The target is a nuclear transport factor 2 family protein from Mycobacterium sp.

Target sequence: MSASDCEVMKEFFECFATGDIPGCMARMHDDCVLVEGEGLPHSGTFVGGEGFLQLVTKIGQIYSGAMLSEVVVYDAGEYVVARMIGTFTSRSNGLTVSQPITEHYWLTGGKVTRADVYYKDPSAFDALTADAEVSA

Starting binder sequence: KKLTKKEKLKLLKKKLKKIKKEYKKKYKTNFFVFVLDPDGRISFYIFSKSKDSEKDLKLFQLMQKELKKVNKQ

Modelled complex:
Amino acid sequence: MSASDCEVMKEFFECFATGDIPGCMARMHDDCVLVEGEGLPHSGTFVGGEGFLQLVTKIGQIYSGAMLSEVVVYDAGEYVVARMIGTFTSRSNGLTVSQPITEHYWLTGGKVTRADVYYKDPSAFDALTADAEVSA
Amino acid sequence: KKLTKKEKLKLLKKKLKKIKKEYKKKYKTNFFVFVLDPDGRISFYIFSKSKDSEKDLKLFQLMQKELKKVNKQ
């Protein structure tokens, strides 16, 4: 674990920020396990670079728009912490949730092996799926 | 009157280009990825590197407004 892990994650976010999804995937171990929160419409466990692509696709299918803002990456010693504000608008009812997200990344050999993602208030997303029962 | 999926995406990209031109210095650090699902619905991602969260939120709201107009066409 080193400052170089933090630089890899900064590069990962630069790739994502420019739409370079292959660059994101190249920085992930094939067996990398990414857990995207709990109790969210897009929650799940995603494996490897293909799993990351599946998550991005799932988010686009559920939400008409998403924004990651105020992204800051910290070297936390054993792992890397990324903090951000996530803003999501539901396709089905147009409601928007905006809240802090914290992501924890473990790297080996310069590639992500594990990622745990935490939302401050996952229950706020309950309102974003309520119209699945009412959608026309 | 009704636009195809490709025409909707082209229209949205044109509107994004206009917004970027008007707000170039403020939003040049924001990047957009569009996702087109099999049902022809369009969504967007914004990755913001700006330090102005209030203006980032206004951009997000503006893009949502433009997306609604495009999807109605």
């Amino acid at each position: 674990m080193s400052a170089s892990d933090c630089e890899v994650m900064k590069e990962f976010f630069e790739c994502f920020a420019t739409g370079d999804i292959p660059g994101c995937m190249a920085r992930m171990h094939d067996d990398c396990v990414l857990v995207e929160g709990e109790g969210l419409p897009h929650s799940g466990t995603f494996v490897g670079g293909e799993g990351f692509l599946q998550l991005v696709t799932k988010i686009g299918q559920i939400y008409s728009g998403a924004m990651l803002s105020e992204v800051v990456v910290y070297d936390a010693g054993e792992y890397v912490v990324a903090r951000m504000i996530g803003t999501f608008t539901s396709r089905s009812n147009g409601l928007t949730v905006s809240q802090p997200i914290t992501e924890h990344y473990w790297l080996t050999g310069g590639k992500v092996t594990r990622a745990d993602v935490y939302y401050k208030d996952p229950s706020a997303f309950d309102a974003l799926t309520a119209d699945a029962e009412v959608s026309a | 009157k009704k636009l195809t999926k490709k025409e909707k995406l082209k229209l949205l990209k044109k509107k994004l280009k206009k917004i970027k031109k008007e707000y170039k210095k403020k939003y040049k650090t924001n990047f957009f990825v569009f996702v087109l699902d099999p049902d022809g619905r369009i969504s967007f991602y914004i990755f913001s590197k700006s330090k102005d969260s209030e203006k980032d939120l206004k951009l997000f709201q503006l893009m949502q407004k433009e997306l609604k107009k495009v999807n109605k066409q």

All structures and changes in binding described here are a computational model's predictions, and none has been measured.

The first step is R41→A + F47→M + F60→Y. In the starting binder, our initial reference, R41 lies against the like-charged target R91, F47 touches target F13, F16, A17, L68 and V71, and F60 covers target G65, A66, M67, T87 and T89. The score is essentially unchanged, and the reference stays. Y60 adds hydrogen bonds to target G65 and T89 and A41 removes the charge repulsion, but M47 loses target L68, so gains and losses may cancel.

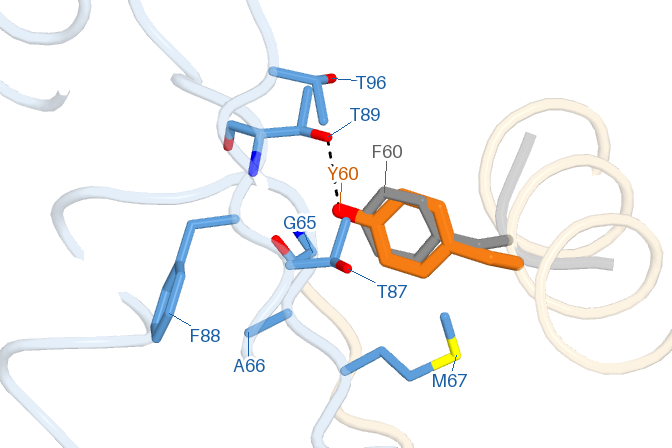
Binder F60→Y beside target G65, M67, T87 and T89, with the old side chain gray, the new one orange and target residues blue, as in all the close-ups. The close-ups each come from a single predicted structure, whose polar contacts are dashed; the text follows the consensus of the predictions, so the two can differ.

Step two, R41→L + F47→W, revisits the binder's contacts with target R91 and the hydrophobic patch around target F16. The variant is inferior by the score, and the model cannot place it reliably. Tryptophan may be too bulky for the patch, though L41 could also be responsible.

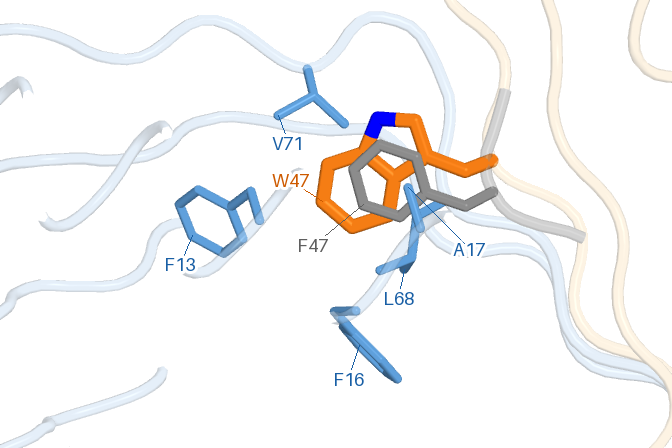
Binder F47→W with target F13, F16, A17, L68 and V71.

Next comes S43→N, on the binder's second strand, where the serine hydrogen-bonds to the backbone of target G60 and touches target S64. The predicted effect is negative, and the binding mode becomes uncertain. So close to the target's main chain, there is probably little room for a longer side chain.

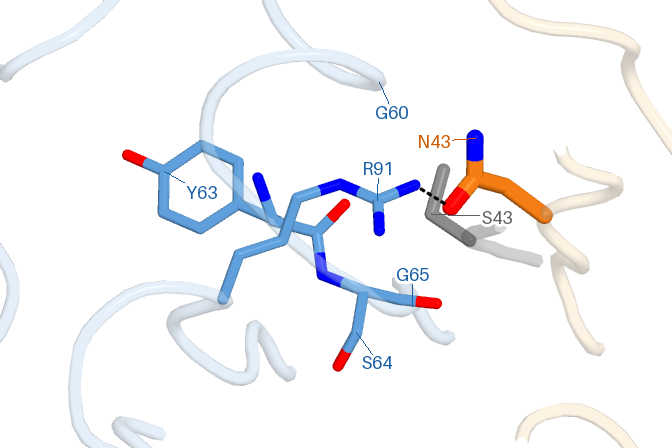
Binder S43→N near target G60, Y63 and S64.

Step four is F44→D + I46→L + K49→H + Q64→L. Binder F44 and I46 pair through their backbones with the target strand at S64, A66 and L68, K49 forms a salt bridge with target E14, and Q64 hydrogen-bonds to target S64 and T89. The modelled interface deteriorates sharply, leaving no dependable structure. Aspartate is a poor strand former, and the side-chain partners of E14 and T89 are replaced too, so the cause cannot be isolated.

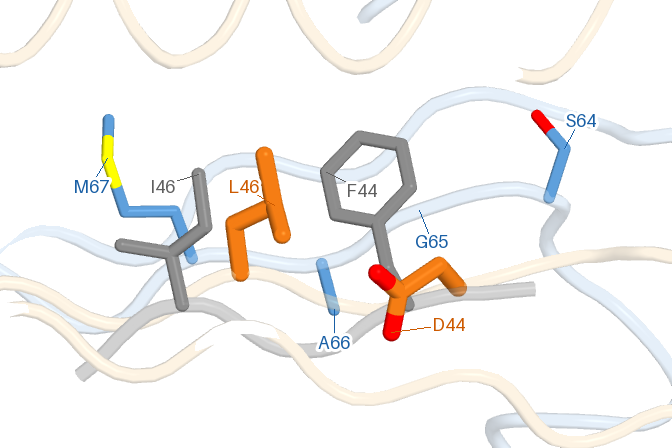
Binder F44→D and I46→L, superimposed on the earlier pose, with target S64 to M67.

Step five, R41→D + I42→Q + F44→H, alters the binder strand where R41 and the I42 backbone meet target R91 and F44 lies over target G65. It is inferior to the reference, with no trustworthy placement. Aspartate might have complemented R91, but any such benefit is perhaps outweighed by making two hydrophobic strand residues polar.

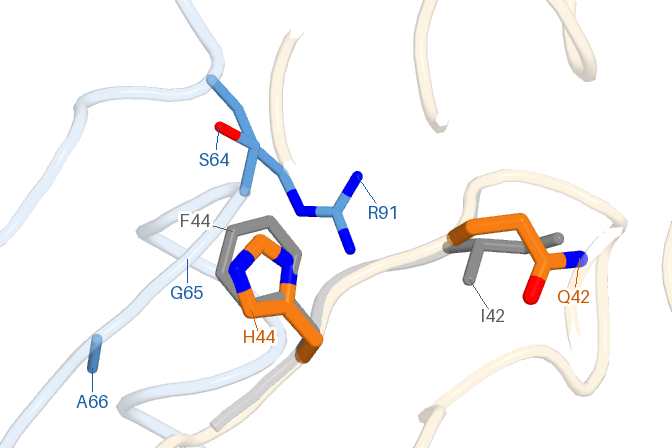
Binder F44→H and I42→Q with target S64, G65, A66 and R91.

Step six is F44→R alone, replacing the ring that covers target G65. The predicted effect is strongly negative, and the model finds no convincing complex. Arginine can still make backbone hydrogen bonds, so the side chain seems to matter. An aromatic ring often fills the space over a glycine on the neighbouring strand, and it may also support the binder's own fold.

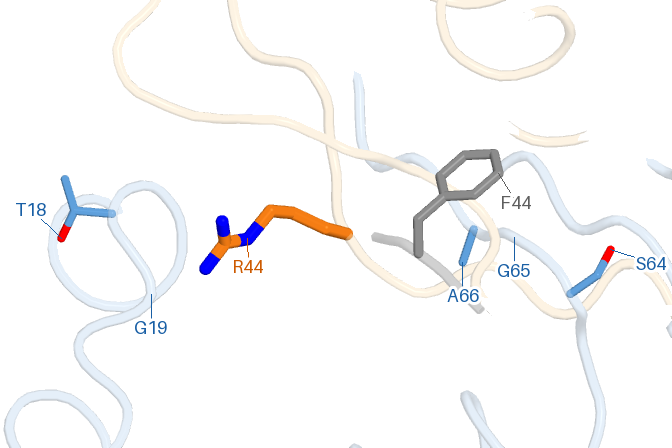
Binder F44→R, superimposed on the earlier pose, with target S64, G65 and A66.

In step seven, F44→E + I46→L + F47→S changes the binder residues over target G65, M67 and the F16 patch, respectively. The modelled interface deteriorates and its geometry is unresolved. Another charged residue at 44 is a plausible cause, although serine at 47 also gives up much hydrophobic surface.

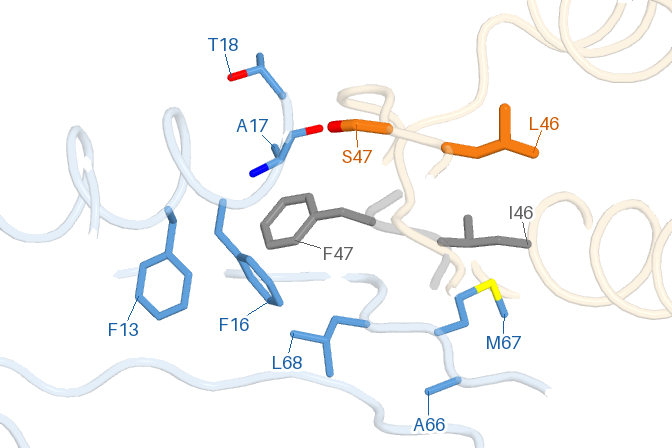
Binder F47→S and I46→L, superimposed on the earlier pose, with target F13, F16, A17, M67 and L68.

Step eight is Y45→F. The binder's tyrosine sits among target F16, V56, I59 and A66, with its hydroxyl bonded to the V56 backbone. This variant is superior by the score and becomes the reference. F45 keeps F16 and A66 and reaches target L68, while binder F32, F34 and P38 gain contacts with target A17, G19 and G60, respectively. Burying a hydroxyl in this greasy pocket probably costs more than its hydrogen bond returns, and removing it seems to let the binder settle differently.

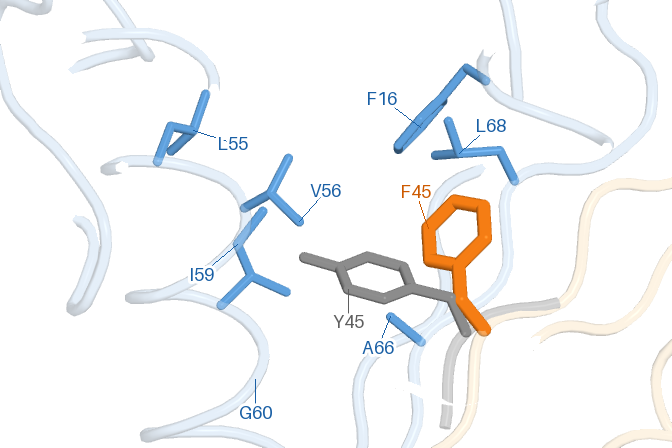
Binder Y45→F among target F16, V56, I59, A66 and L68.

Step nine applies F32→Y + R41→Y to this design, where binder F32 rests on target A17 and T18, and R41 touches target Q61 and R91. The predicted effect is negative. Y32 keeps the same partners, while Y41 retains R91 but loses Q61. Neither hydroxyl finds a hydrogen bond across the interface, but the contacts do little else to explain the decline.

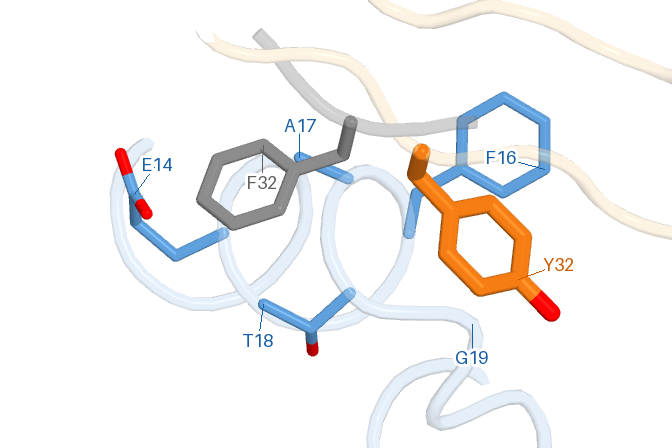
Binder F32→Y near target A17 and T18.

Step ten, F60→Q, concerns the binder's second helix, where the ring spans target G65, A66, M67, T87 and T89. The variant is far inferior by the score and cannot be docked with any certainty. Since tyrosine was tolerated in the opening combination, this flat stretch of sheet probably needs a broad aromatic face, which glutamine lacks.

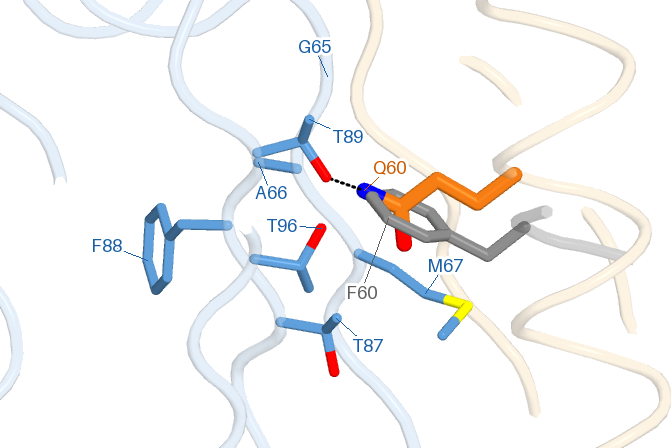
Binder F60→Q with target G65, A66, M67, T87 and T89.

Step eleven is F32→L + F34→Y + L67→Y. Binder F32 touches target A17 and T18, F34 touches target F16, A17 and G19, and L67 meets target S64. The modelled interface deteriorates. L32 keeps its partners, Y34 hydrogen-bonds to the F16 backbone but loses A17, and Y67 hydrogen-bonds to target R91. The new polar contacts may not repay the cost of desolvation and altered packing.

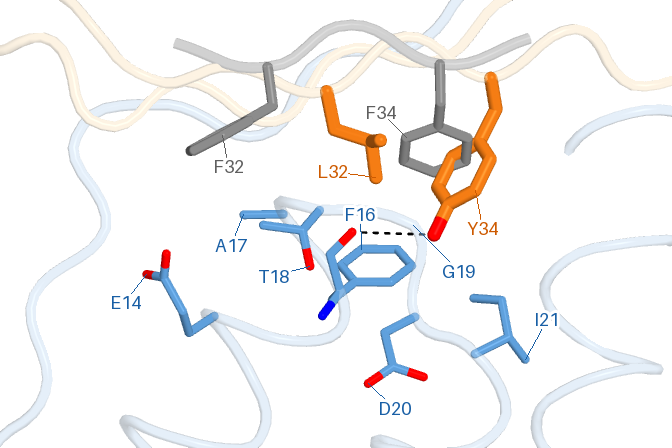
Binder F34→Y and F32→L with target F16, A17, T18 and G19.

Step twelve is F47→R, at the binder ring that lies among target F13, F16, A17, L68 and V71. The predicted effect is strongly negative, with no reliable arrangement of the chains. In this reference the ring apparently supplies hydrophobic contact that an arginine, introduced on its own, cannot replace.

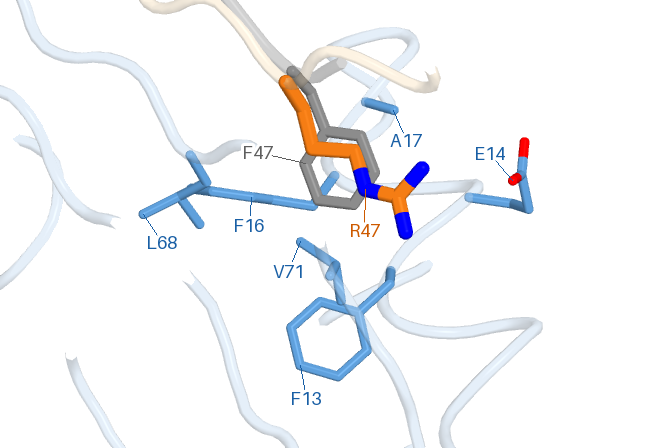
Binder F47→R with target F13, E14, F16, A17, L68 and V71.

Step thirteen, S48→Q, changes the end of the binder's pairing strand, where serine makes backbone hydrogen bonds with target L68 and touches target S69. The modelled interface deteriorates severely, and the complex is poorly defined. A long side chain may crowd this end of the strand pair.

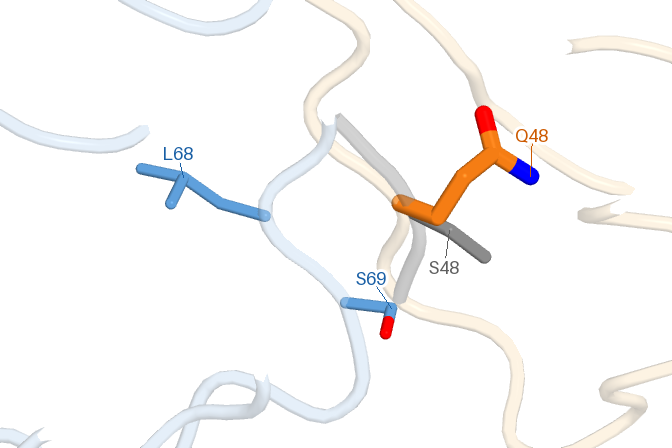
Binder S48→Q beside target L68 and S69.

Step fourteen is P38→V + I46→L + N71→E. Binder P38 touches target G60 and Q61, I46 pairs with target A66 and L68 while contacting M67, and N71 has no consistent partner. The result is far superior by the score and becomes the reference. V38 extends to target T57, E71 forms a salt bridge with target R91, and L46 keeps the isoleucine's contacts. Binder F45 trades target L68 for I59, and F47 lets go of target F13 and V71. The salt bridge and the strand-friendly valine are plausible contributors, but neither is tested alone. L46 is evidently tolerated, which suggests that other substitutions drove the losses in steps four and seven.

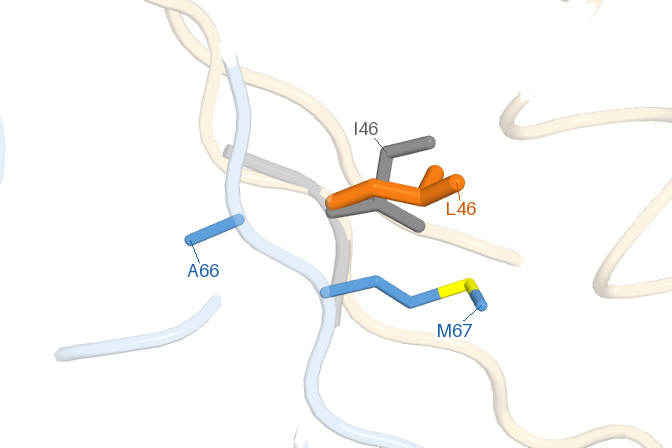
Binder I46→L with target A66 and M67.

Step fifteen, F32→S + I42→L, changes the binder ring on target A17 and T18 and the residue whose backbone hydrogen-bonds to target R91. The modelled interface improves, and both substitutions are carried forward. S32 touches only A17, L42 keeps the backbone bond, and binder Q64 gains a contact with target S64. These contacts do not readily explain the gain, though they suggest that position 32 needs no large side chain.

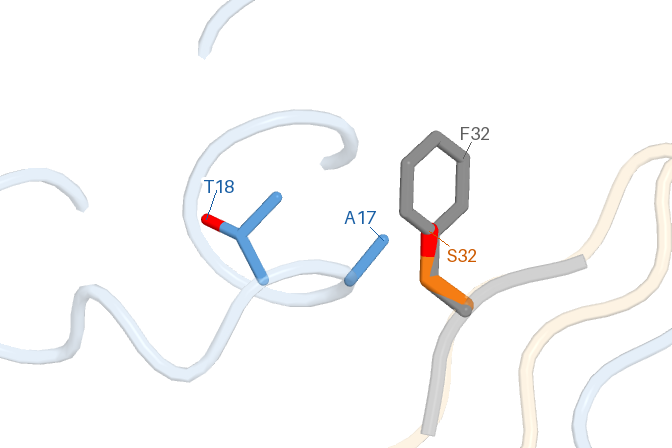
Binder F32→S beside target A17 and T18.

Step sixteen is R41→Q + S43→A + F47→R + S48→T. In the reference, binder R41 is still against target R91, S43 touches target S64, F47 contacts target F16, A17 and L68, and S48 pairs with target L68 and E70. The predicted effect is positive, and all four are kept. Q41 touches R91 without repulsion, A43 fits against target G60 and S64, and T48 contacts target M67 and keeps the L68 pairing, though not that with E70. R47 forms a salt bridge with target E14 and lies along A17 and V71.

The same F47→R was very damaging in step twelve. The phenylalanine has since lost part of its contact area, so it may have become easier to replace, or the accompanying substitutions may compensate. No single one can be credited.

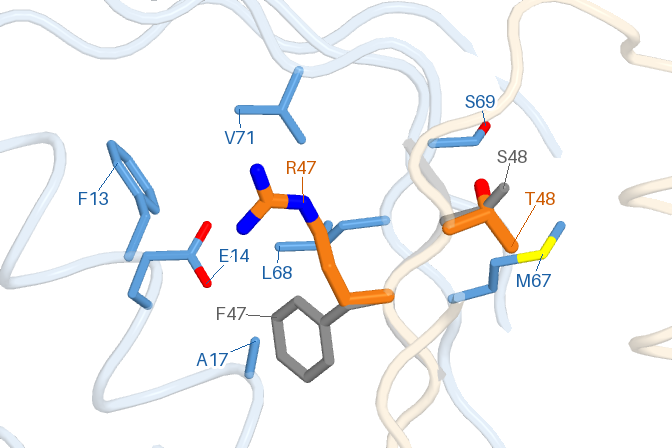
Binder F47→R and S48→T with target E14, A17, M67, L68 and V71.

This design is the best of the run, far superior to the start by the score and with a confidently predicted interface. It combines the substitutions of steps eight, fourteen, fifteen and sixteen.

Final binder sequence: KKLTKKEKLKLLKKKLKKIKKEYKKKYKTNFSVFVLDVDGQLAFFLRTKSKDSEKDLKLFQLMQKELKKVEKQ

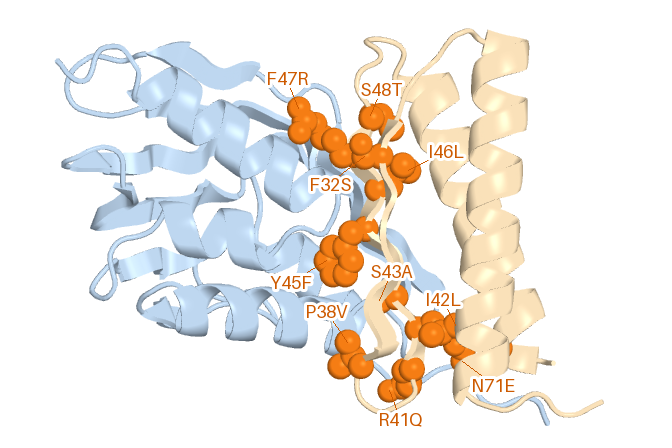
The final complex, with the target pale blue, the binder pale orange and side chains that differ from the start as orange spheres.

The predictions favor a binder whose residues 44 to 48 pair, backbone to backbone, with the target strand from S64 to L68. Three binder aromatics appear to secure that pairing: F44 over target G65, F45 in the pocket of target F16, V56, I59 and A66, and F60 across target M67, T87 and T89. Phenylalanine is preferred to tyrosine at 45, while 60 seems to accept either. Binder positions 43 and 48 suit compact side chains such as alanine and threonine, and the best design has valine at 38 and leucine at 46.

Around this core, the predictions favor positive binder residues at 47 and 49 facing target E14, although arginine at 47 works only alongside other changes. Near target R91, the best design has neutral Q41 and acidic E71, but the E71 salt bridge is not among its final contacts and remains a tentative gain. The changes to avoid are charged or polar replacements at binder 44, loss of the ring at 60, and longer polar side chains at 43 and 48. Extra hydroxyls at the rim bring no predicted benefit in the combinations tried, even when they form hydrogen bonds.